Our starting design is a 64-residue minibinder with three helices, and its target is a polyamine aminopropyltransferase from Pseudomonadota. Every structure and binding outcome here is a computed prediction, with no affinity measurement behind it.

The target sequence is: MSLDNTWFTEIHQDTAFSLRMKEKLHEEQTPFQKIEIYETEGFGTLMVIDGCVMLTDRDNFIYHEMMSHPVLYSHSDPKNVLIIGGGDCGTLREVLKHPEVKSATQVDIDERVTRLAEKYFPELCDSNDDPRAKLLFDDGIKYVQDAAPGSLDVIIIDSTDPVGPAEGLFSTAFYRDCIKALGPGGLLVQQSESPLLHTDSIIKPMHDSLRAAGFLDTLALHFPQCSYPSGWWTATMACKDMPVTFLREAQAEDKPFETHYYNAAIQRAAIACPEFFRKKLYG

The starting design is: GKDEIIRDLVDTSVRNFDTMKEITGLSDEDVIRHLRKYIKRQSDLKGVSFEEAKRQFLEKLRAR

Structure prediction before any mutation:
Amino acid sequence: MSLDNTWFTEIHQDTAFSLRMKEKLHEEQTPFQKIEIYETEGFGTLMVIDGCVMLTDRDNFIYHEMMSHPVLYSHSDPKNVLIIGGGDCGTLREVLKHPEVKSATQVDIDERVTRLAEKYFPELCDSNDDPRAKLLFDDGIKYVQDAAPGSLDVIIIDSTDPVGPAEGLFSTAFYRDCIKALGPGGLLVQQSESPLLHTDSIIKPMHDSLRAAGFLDTLALHFPQCSYPSGWWTATMACKDMPVTFLREAQAEDKPFETHYYNAAIQRAAIACPEFFRKKLYG
Amino acid sequence: GKDEIIRDLVDTSVRNFDTMKEITGLSDEDVIRHLRKYIKRQSDLKGVSFEEAKRQFLEKLRAR
């Protein structure tokens, strides 16, 4: 079957991923990026930024849950959480399911992502009025630079790919500022691309930069993300001053909220290291 | 054996053991269990023995 103009297609390197569109709902050029919203035949509503799939109704829960629950259950008492990016608020929604969390601040440079998410993905934004939530529209790198030392327990970097303005979020300098902002046992988690496509170009340099900045330990979480290039994605956890371990495993087994993908068994399995990845990062 | 491994972890990595206890509030047994899981993971990832992974971890802690 040949593709025609009724398909949205993202091209990444020598691959392409396509979704059949029912209707284009919105198109907007912000000062930062081009945002498009589509209704699709099989994946519900789709958000596209600068030609790249950001989320769909059908699979966003996998990404949002894996960017939030593993790092929070790896922390002994995650009270103060910062989210850099994540303007669709899906990660914020998952973070706020945790009763230990006392403050969750989301800093995304482009307010339009959030306002469009409220309109077209309203369920992701159900927690935006939570008294613990703070939505800021500002430069996340500067926000971390200015944060009071030791004031944060967990930093979640839910950003776009490390190109252009986002490259700074993968730098040793930024990670040093994260270490300063994190308190004892402080954890970072960052979306870290595809192990199949990006191990040499992004993931290995990222782990090297985290260690160079002074993080004691780093650990990749592997999960499917069907609408992202290769369908295989990772998030990388890092702890400033102790090993990354599943500190609150028992609590995760008996979590007080429903999830669609995450459970304690998934967290244990997600750290299993494929041989090619192990050899490139450690071999 | 087991007692030798526990003794070595405590004697040579006291600062990180004490740090983990202080931060987490976990029992000695639970902290040791987490450290052992971490050392085993490092052993598997690096393709070295458990004892070598432990030695490398202790060396990293001393350099900090």

The binder sits largely against the target loop running from Asp241 to Leu247. On the binder's first helix, Met20 and Thr24 lie against the target's Met242, and Ile23 reaches the target's Pro184. The second helix lays His34 along this loop, forms salt bridges through Lys37 and Arg41, and extends Leu45 to the target's Cys273 and Tyr282. The binder's Leu35, Tyr38 and Phe57 gather around the target's Pro243, while its Lys60 and Arg64 hydrogen bond to target backbone near Leu216.

We compare each variant with the parent sequence, meaning the best design so far.

## Lys37Phe and Arg41Ala

We begin on the second helix with Lys37Phe and Arg41Ala. Lys37 pairs with the target's Glu249, while Arg41 pairs with its Asp217, rests on Leu219 and hydrogen bonds to the Val244 backbone. The result is a large predicted loss, with no reliable placement of the binder. Removing both positive charges from an acidic patch may be responsible, though we cannot separate the changes.

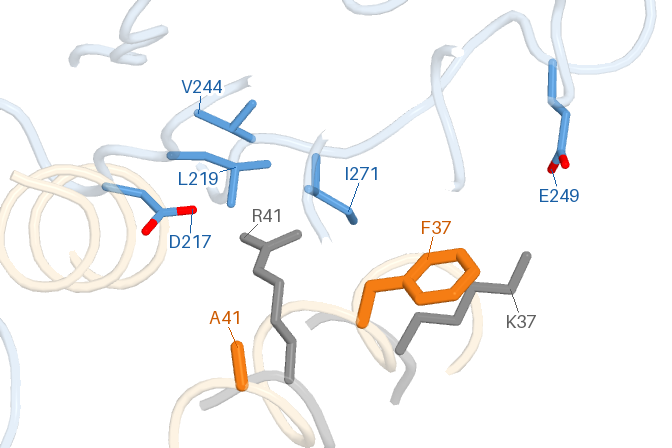
Lys37Phe and Arg41Ala are overlaid on the parent's pose near the target's Asp217 and Glu249, with old side chains gray, new ones orange and target residues blue. In every panel, a dashed line is a polar contact in that particular model; the discussion ignores those that don't recur across predictions.

## Ser13Asn and Asn16Asp

On the first helix we make Ser13Asn and Asn16Asp. Ser13 has no consistent target contact, and Asn16 only grazes the target's Leu216, Asp241 and Pro243. This variant is a poorer predicted binder. Neither new residue engages the target steadily, and the binder's Arg64 loses its hydrogen bond to the target's Lys240 backbone. One possible cause is repulsion between the new aspartate and Asp241.

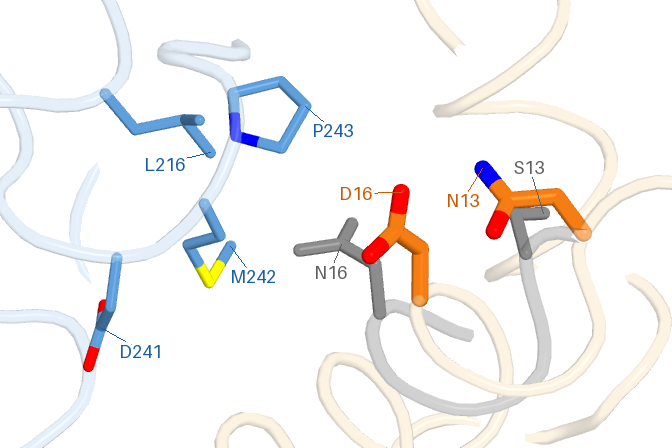
Ser13Asn and Asn16Asp are shown with the target's Leu216, Asp241, Met242 and Pro243.

## His34Ala

His34 hydrogen bonds to the target's Thr245 and packs against both Thr245 and Leu247. Making His34Ala alone is predicted to destabilize the complex severely. Alanine just brushes Thr245, and its methyl group is probably too small to cover the surface that the ring occupied.

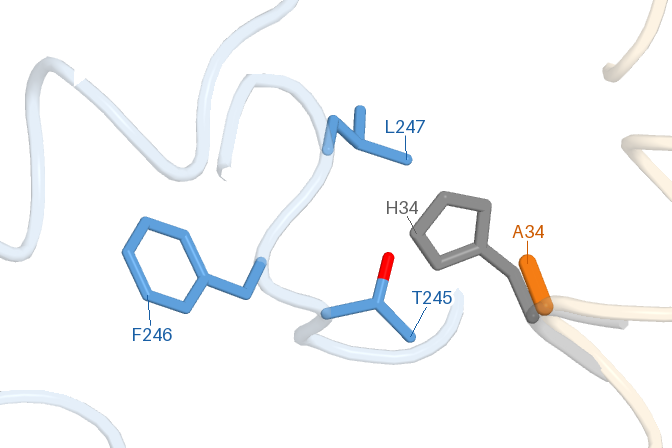
His34Ala appears beside the target's Thr245, Phe246 and Leu247.

## Arg41His

Next, Arg41His replaces the arginine that contacts the target's Asp217, Leu219 and Val244. Predicted binding is essentially unchanged, so we keep the parent sequence. Histidine leans on the target's Ile271 and hydrogen bonds to its backbone, while the binder's Tyr38 picks up a hydrogen bond to Asp217. These contacts may compensate for the missing salt bridge.

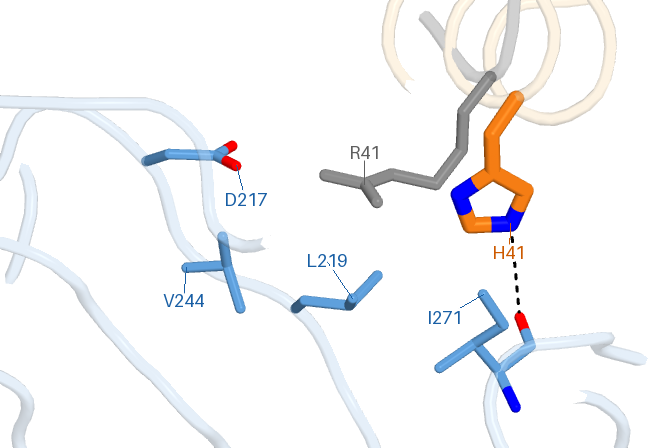
Arg41His is shown among the target's Asp217, Leu219, Val244 and Ile271.

## Asn16His and Lys37His

Asn16His alters a residue at the fringe of the target's Asp241 and Pro243, and Lys37His replaces the partner of its Glu249. Together they make a far poorer predicted binder, whose position on the target is uncertain. Histidine is shorter than lysine and mostly neutral, so it is probably a weak partner for glutamate, but either change could be responsible.

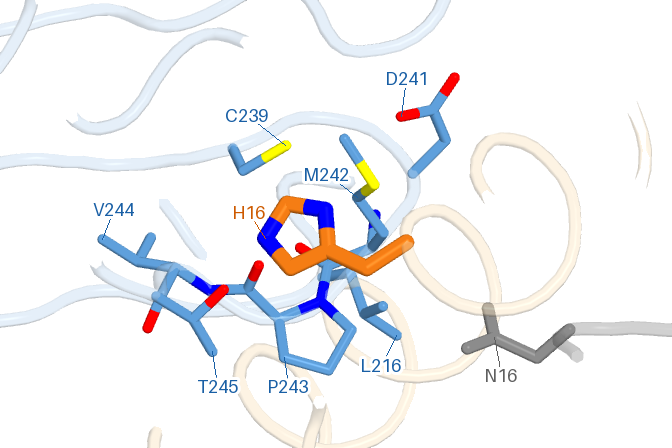
Asn16His is overlaid on the parent's pose near the target's Leu216, Asp241 and Pro243.

## Arg41Tyr and Gly47Glu

Here Arg41Tyr replaces the salt bridge partner of the target's Asp217, and Gly47Glu alters a loop residue that skims its Arg278. We see no appreciable predicted gain or loss, and the parent sequence stays.

Tyr41 packs against the target's Leu219 and Ile271 and hydrogen bonds to the Ile271 backbone. Glu47 pairs with Arg278, which the binder's Leu45 now also packs against, but it approaches the target's like-charged Glu275. The binder's His34 also stops packing against Thr245. Favorable and unfavorable effects may cancel.

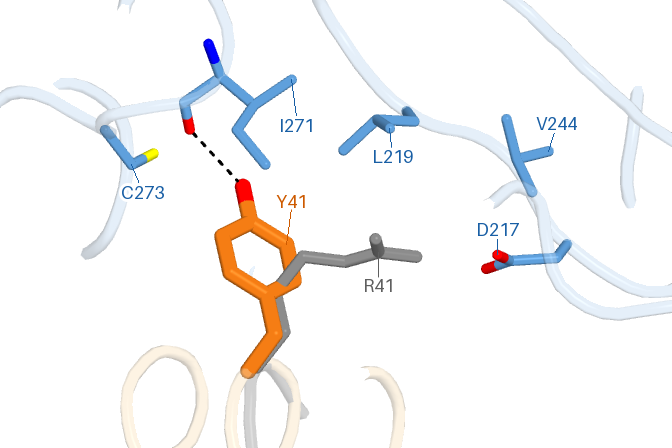
Arg41Tyr is shown with the target's Asp217, Leu219, Val244, Ile271 and Cys273.

## Lys37Tyr and Phe57Leu

Now we combine Lys37Tyr, at the salt bridge to the target's Glu249, with Phe57Leu, at a ring resting on its Pro243. The pair is predicted to destabilize the complex greatly, and no dependable binding arrangement emerges. Every variant so far without Lys37 has fared this way, suggesting that its charge matters, although each carries another change too.

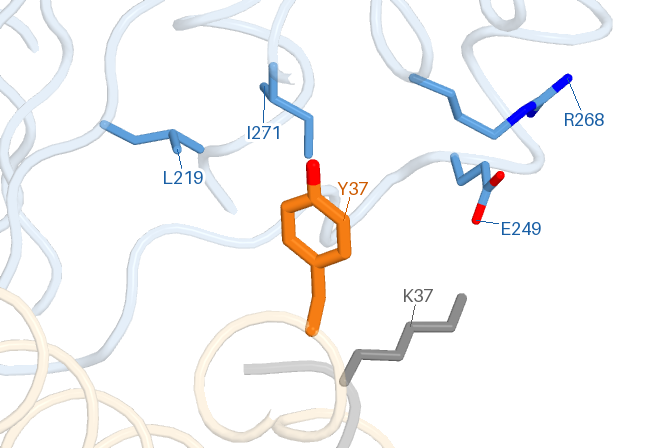
Lys37Tyr is overlaid on the parent's pose near the target's Leu219, Glu249, Arg268 and Ile271.

## Asn16Arg and Ile23Val

Asn16Arg lengthens a side chain that hardly reaches the target, and Ile23Val shortens one lying against the target's Pro184. As a predicted binder, this variant is on a par with the parent sequence, which we retain. Arg16 finds no regular partner. Val23 keeps Pro184, also touches the target's Met242, and hydrogen bonds through its backbone to Ser76, so a smaller branched residue seems to fit.

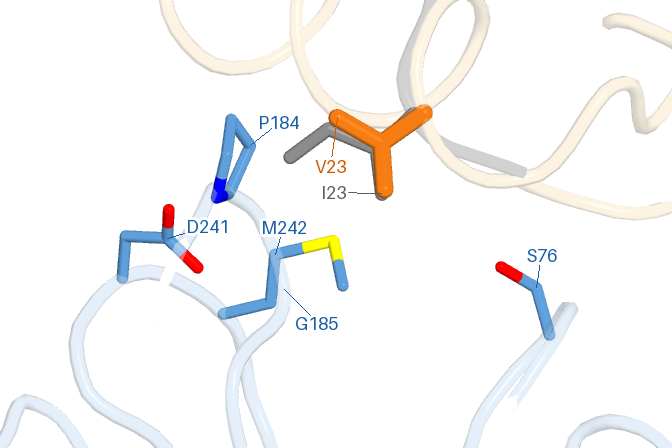
Ile23Val appears with the target's Ser76, Pro184, Gly185, Asp241 and Met242.

## Met20Gly and Tyr38Lys

Met20 covers the target's Met242, and Tyr38 lies against its Asp217 and Pro243. Making Met20Gly and Tyr38Lys brings a heavy predicted loss, leaving the binder without a trustworthy position. Glycine removes a hydrophobic side chain and can weaken a helix, while lysine lacks a flat ring to set against proline. Either could explain the outcome.

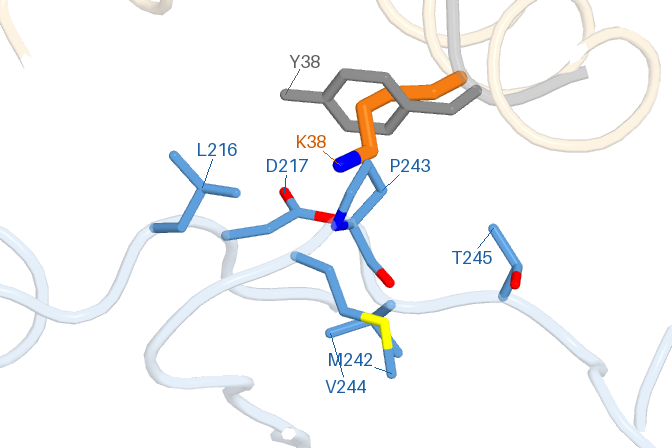
Tyr38Lys is overlaid on the parent's pose near the target's Asp217, Met242 and Pro243.

## Gln56Arg

On the third helix, Gln56Arg replaces a residue with no lasting target contact. This change is predicted to stabilize the complex, and the variant becomes the parent sequence.

Arg56 makes no steady contact either, but the interface shifts. The binder's Asn16 and Met20 now pack against the target's Pro243, as its Phe57 ceases to. Tyr38 stops packing against Asp217, and Lys60 loses its hydrogen bond to the Leu216 backbone. The effect seems indirect, and these contacts do not clearly explain it.

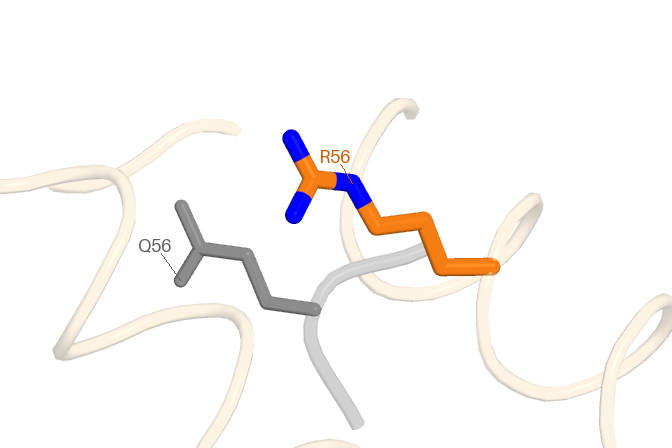
Gln56Arg is shown with the old binder overlaid on the new pose, and no target residue is near enough to draw.

## Leu26Met

Leu26, in a binder loop, makes only glancing contact with the target's Leu247. With Leu26Met, predicted binding holds roughly level, and we do not carry the change forward. Methionine does pack against Leu247, and the binder's Tyr38 returns to Asp217, but exchanging similar hydrophobic residues here apparently adds little.

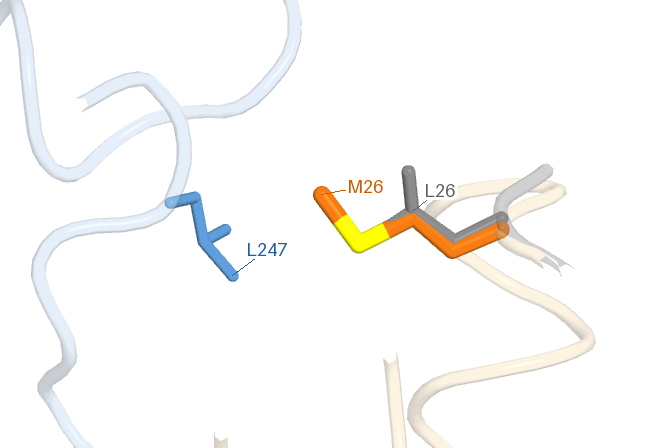
Leu26Met is shown next to the target's Leu247.

## Asp44Trp

Asp44Trp puts a large ring in place of an aspartate that scarcely reaches the target's Arg278. The variant is neither a better nor a poorer predicted binder, so the parent sequence stands.

Trp44 packs against the target's Cys273 and Arg278 and hydrogen bonds to Arg278 through its backbone. The binder's Leu45 gives up that same kind of bond and its Cys273 contact, though it gains packing against Arg278, as Tyr38 does against Asp217. Tryptophan seems mostly to take over its neighbor's role.

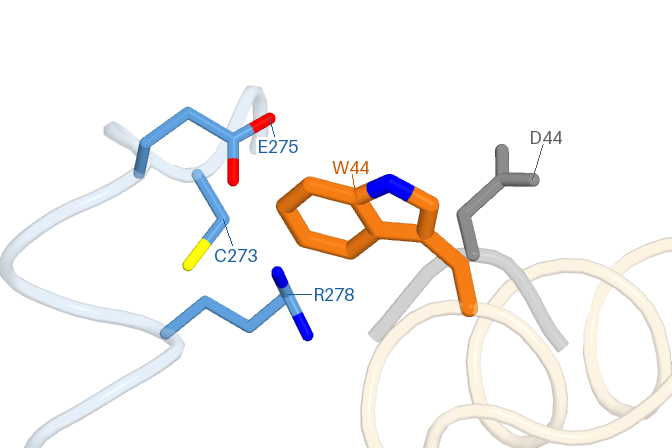
Asp44Trp appears with the target's Cys273, Glu275 and Arg278.

## His34Arg

In the current parent sequence, His34 packs against the target's Leu247. His34Arg is a much poorer predicted binder. Arginine hydrogen bonds to the Leu247 backbone but no longer packs against that residue. Taken with alanine, this suggests that the site favors the fit of a compact ring, which neither a tiny side chain nor a long, charged one reproduces.

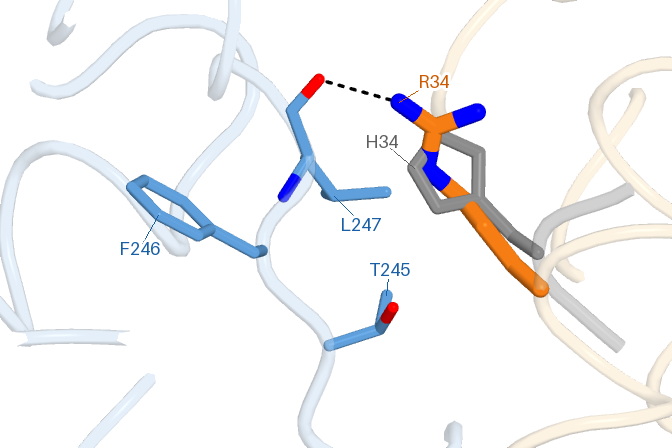
His34Arg is shown beside the target's Thr245, Phe246 and Leu247.

## Val14Ile and Lys46Tyr

Val14Ile and Lys46Tyr both alter residues with no regular target contact. Together they give a predicted gain, and both enter the parent sequence. Tyr46 packs against the target's Tyr282, while Ile14 still has no steady partner on the target. The new aromatic contact, next to the binder's Leu45, is a plausible reason, but neither change is tested alone.

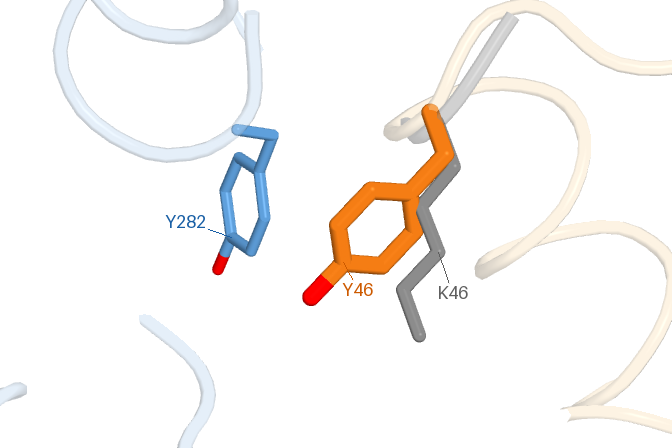
Lys46Tyr is shown with the target's Tyr282.

## Leu35Tyr and Tyr38Val

Leu35 now only brushes the target's Pro243, while Tyr38 packs against it. Leu35Tyr with Tyr38Val is predicted to destabilize the complex markedly, and the binder cannot be placed reliably. A ring at position 35 evidently does not make up for the one removed at 38. It may crowd its neighbors, and valine is also a poor helix former.

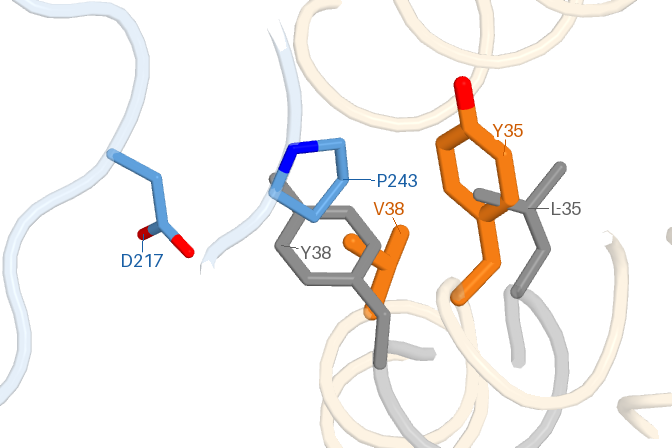
Leu35Tyr and Tyr38Val are overlaid on the parent's pose near the target's Asp217 and Pro243.

## Ile23Val and Tyr38Leu

Ile23 now lies against the target's Pro184, Gly185 and Met242, and Tyr38 against its Pro243. Combining Ile23Val with Tyr38Leu produces a large predicted loss.

Val23 loses only Gly185, Leu38 still touches Pro243, and the binder's His34 regains packing against Thr245, so the contacts explain little. Because Ile23Val was tolerated alongside Asn16Arg in an earlier parent sequence, suspicion falls on the missing tyrosine ring.

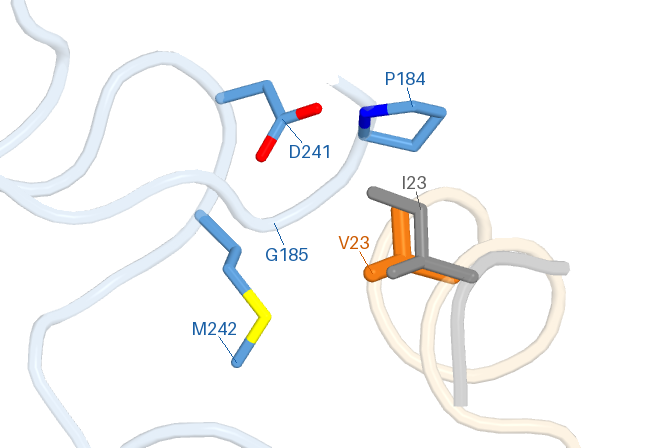
Ile23Val appears with the target's Pro184, Gly185, Asp241 and Met242.

## What the predictions favor

The best design overall carries Val14Ile, Lys46Tyr and Gln56Arg. It is a far better predicted binder than the starting design, with a confidently modelled interface.

Its sequence is: GKDEIIRDLVDTSIRNFDTMKEITGLSDEDVIRHLRKYIKRQSDLYGVSFEEAKRRFLEKLRAR

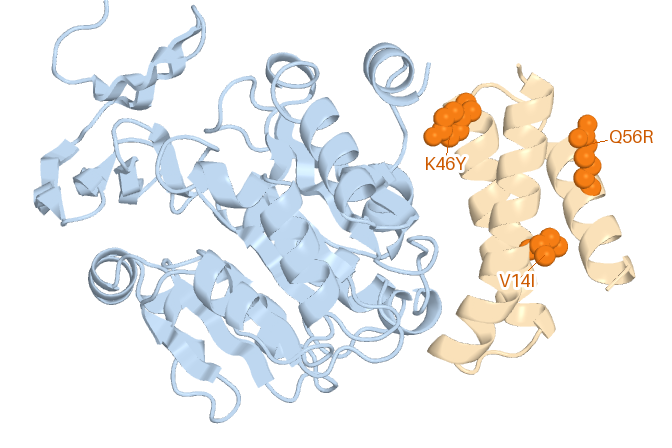
The whole final complex shows the target in pale blue, the binder in pale orange and the changed side chains as orange spheres.

For this target, the predictions favor covering the loop from Met242 to Leu247 with well-fitted side chains. The clearest case is the binder's His34 against the target's Leu247, where both alanine and arginine bring large predicted losses. They also favor a tyrosine ring at binder position 38 against the target's Pro243 and a lysine at 37 facing its Glu249, though that evidence comes only from paired changes. The binder's Met20, Ile23 and Thr24 supply largely nonpolar packing around the target's Met242.

Binder position 41 is more flexible: arginine can pair with the target's Asp217, or a polar ring can reach its Ile271. Farther along, the favored design sets Leu45 and Tyr46 against the target's Tyr282, and it keeps Ile14 and Arg56, although neither has a steady target contact.

The predictions argue against replacing the rings at binder positions 34 and 38, removing the charge at 37 and, more tentatively, placing an acid near the target's Asp241. New contacts from binder positions 26, 44 and 47 bring no predicted gain in these variants, so judge an added contact together with whatever it displaces.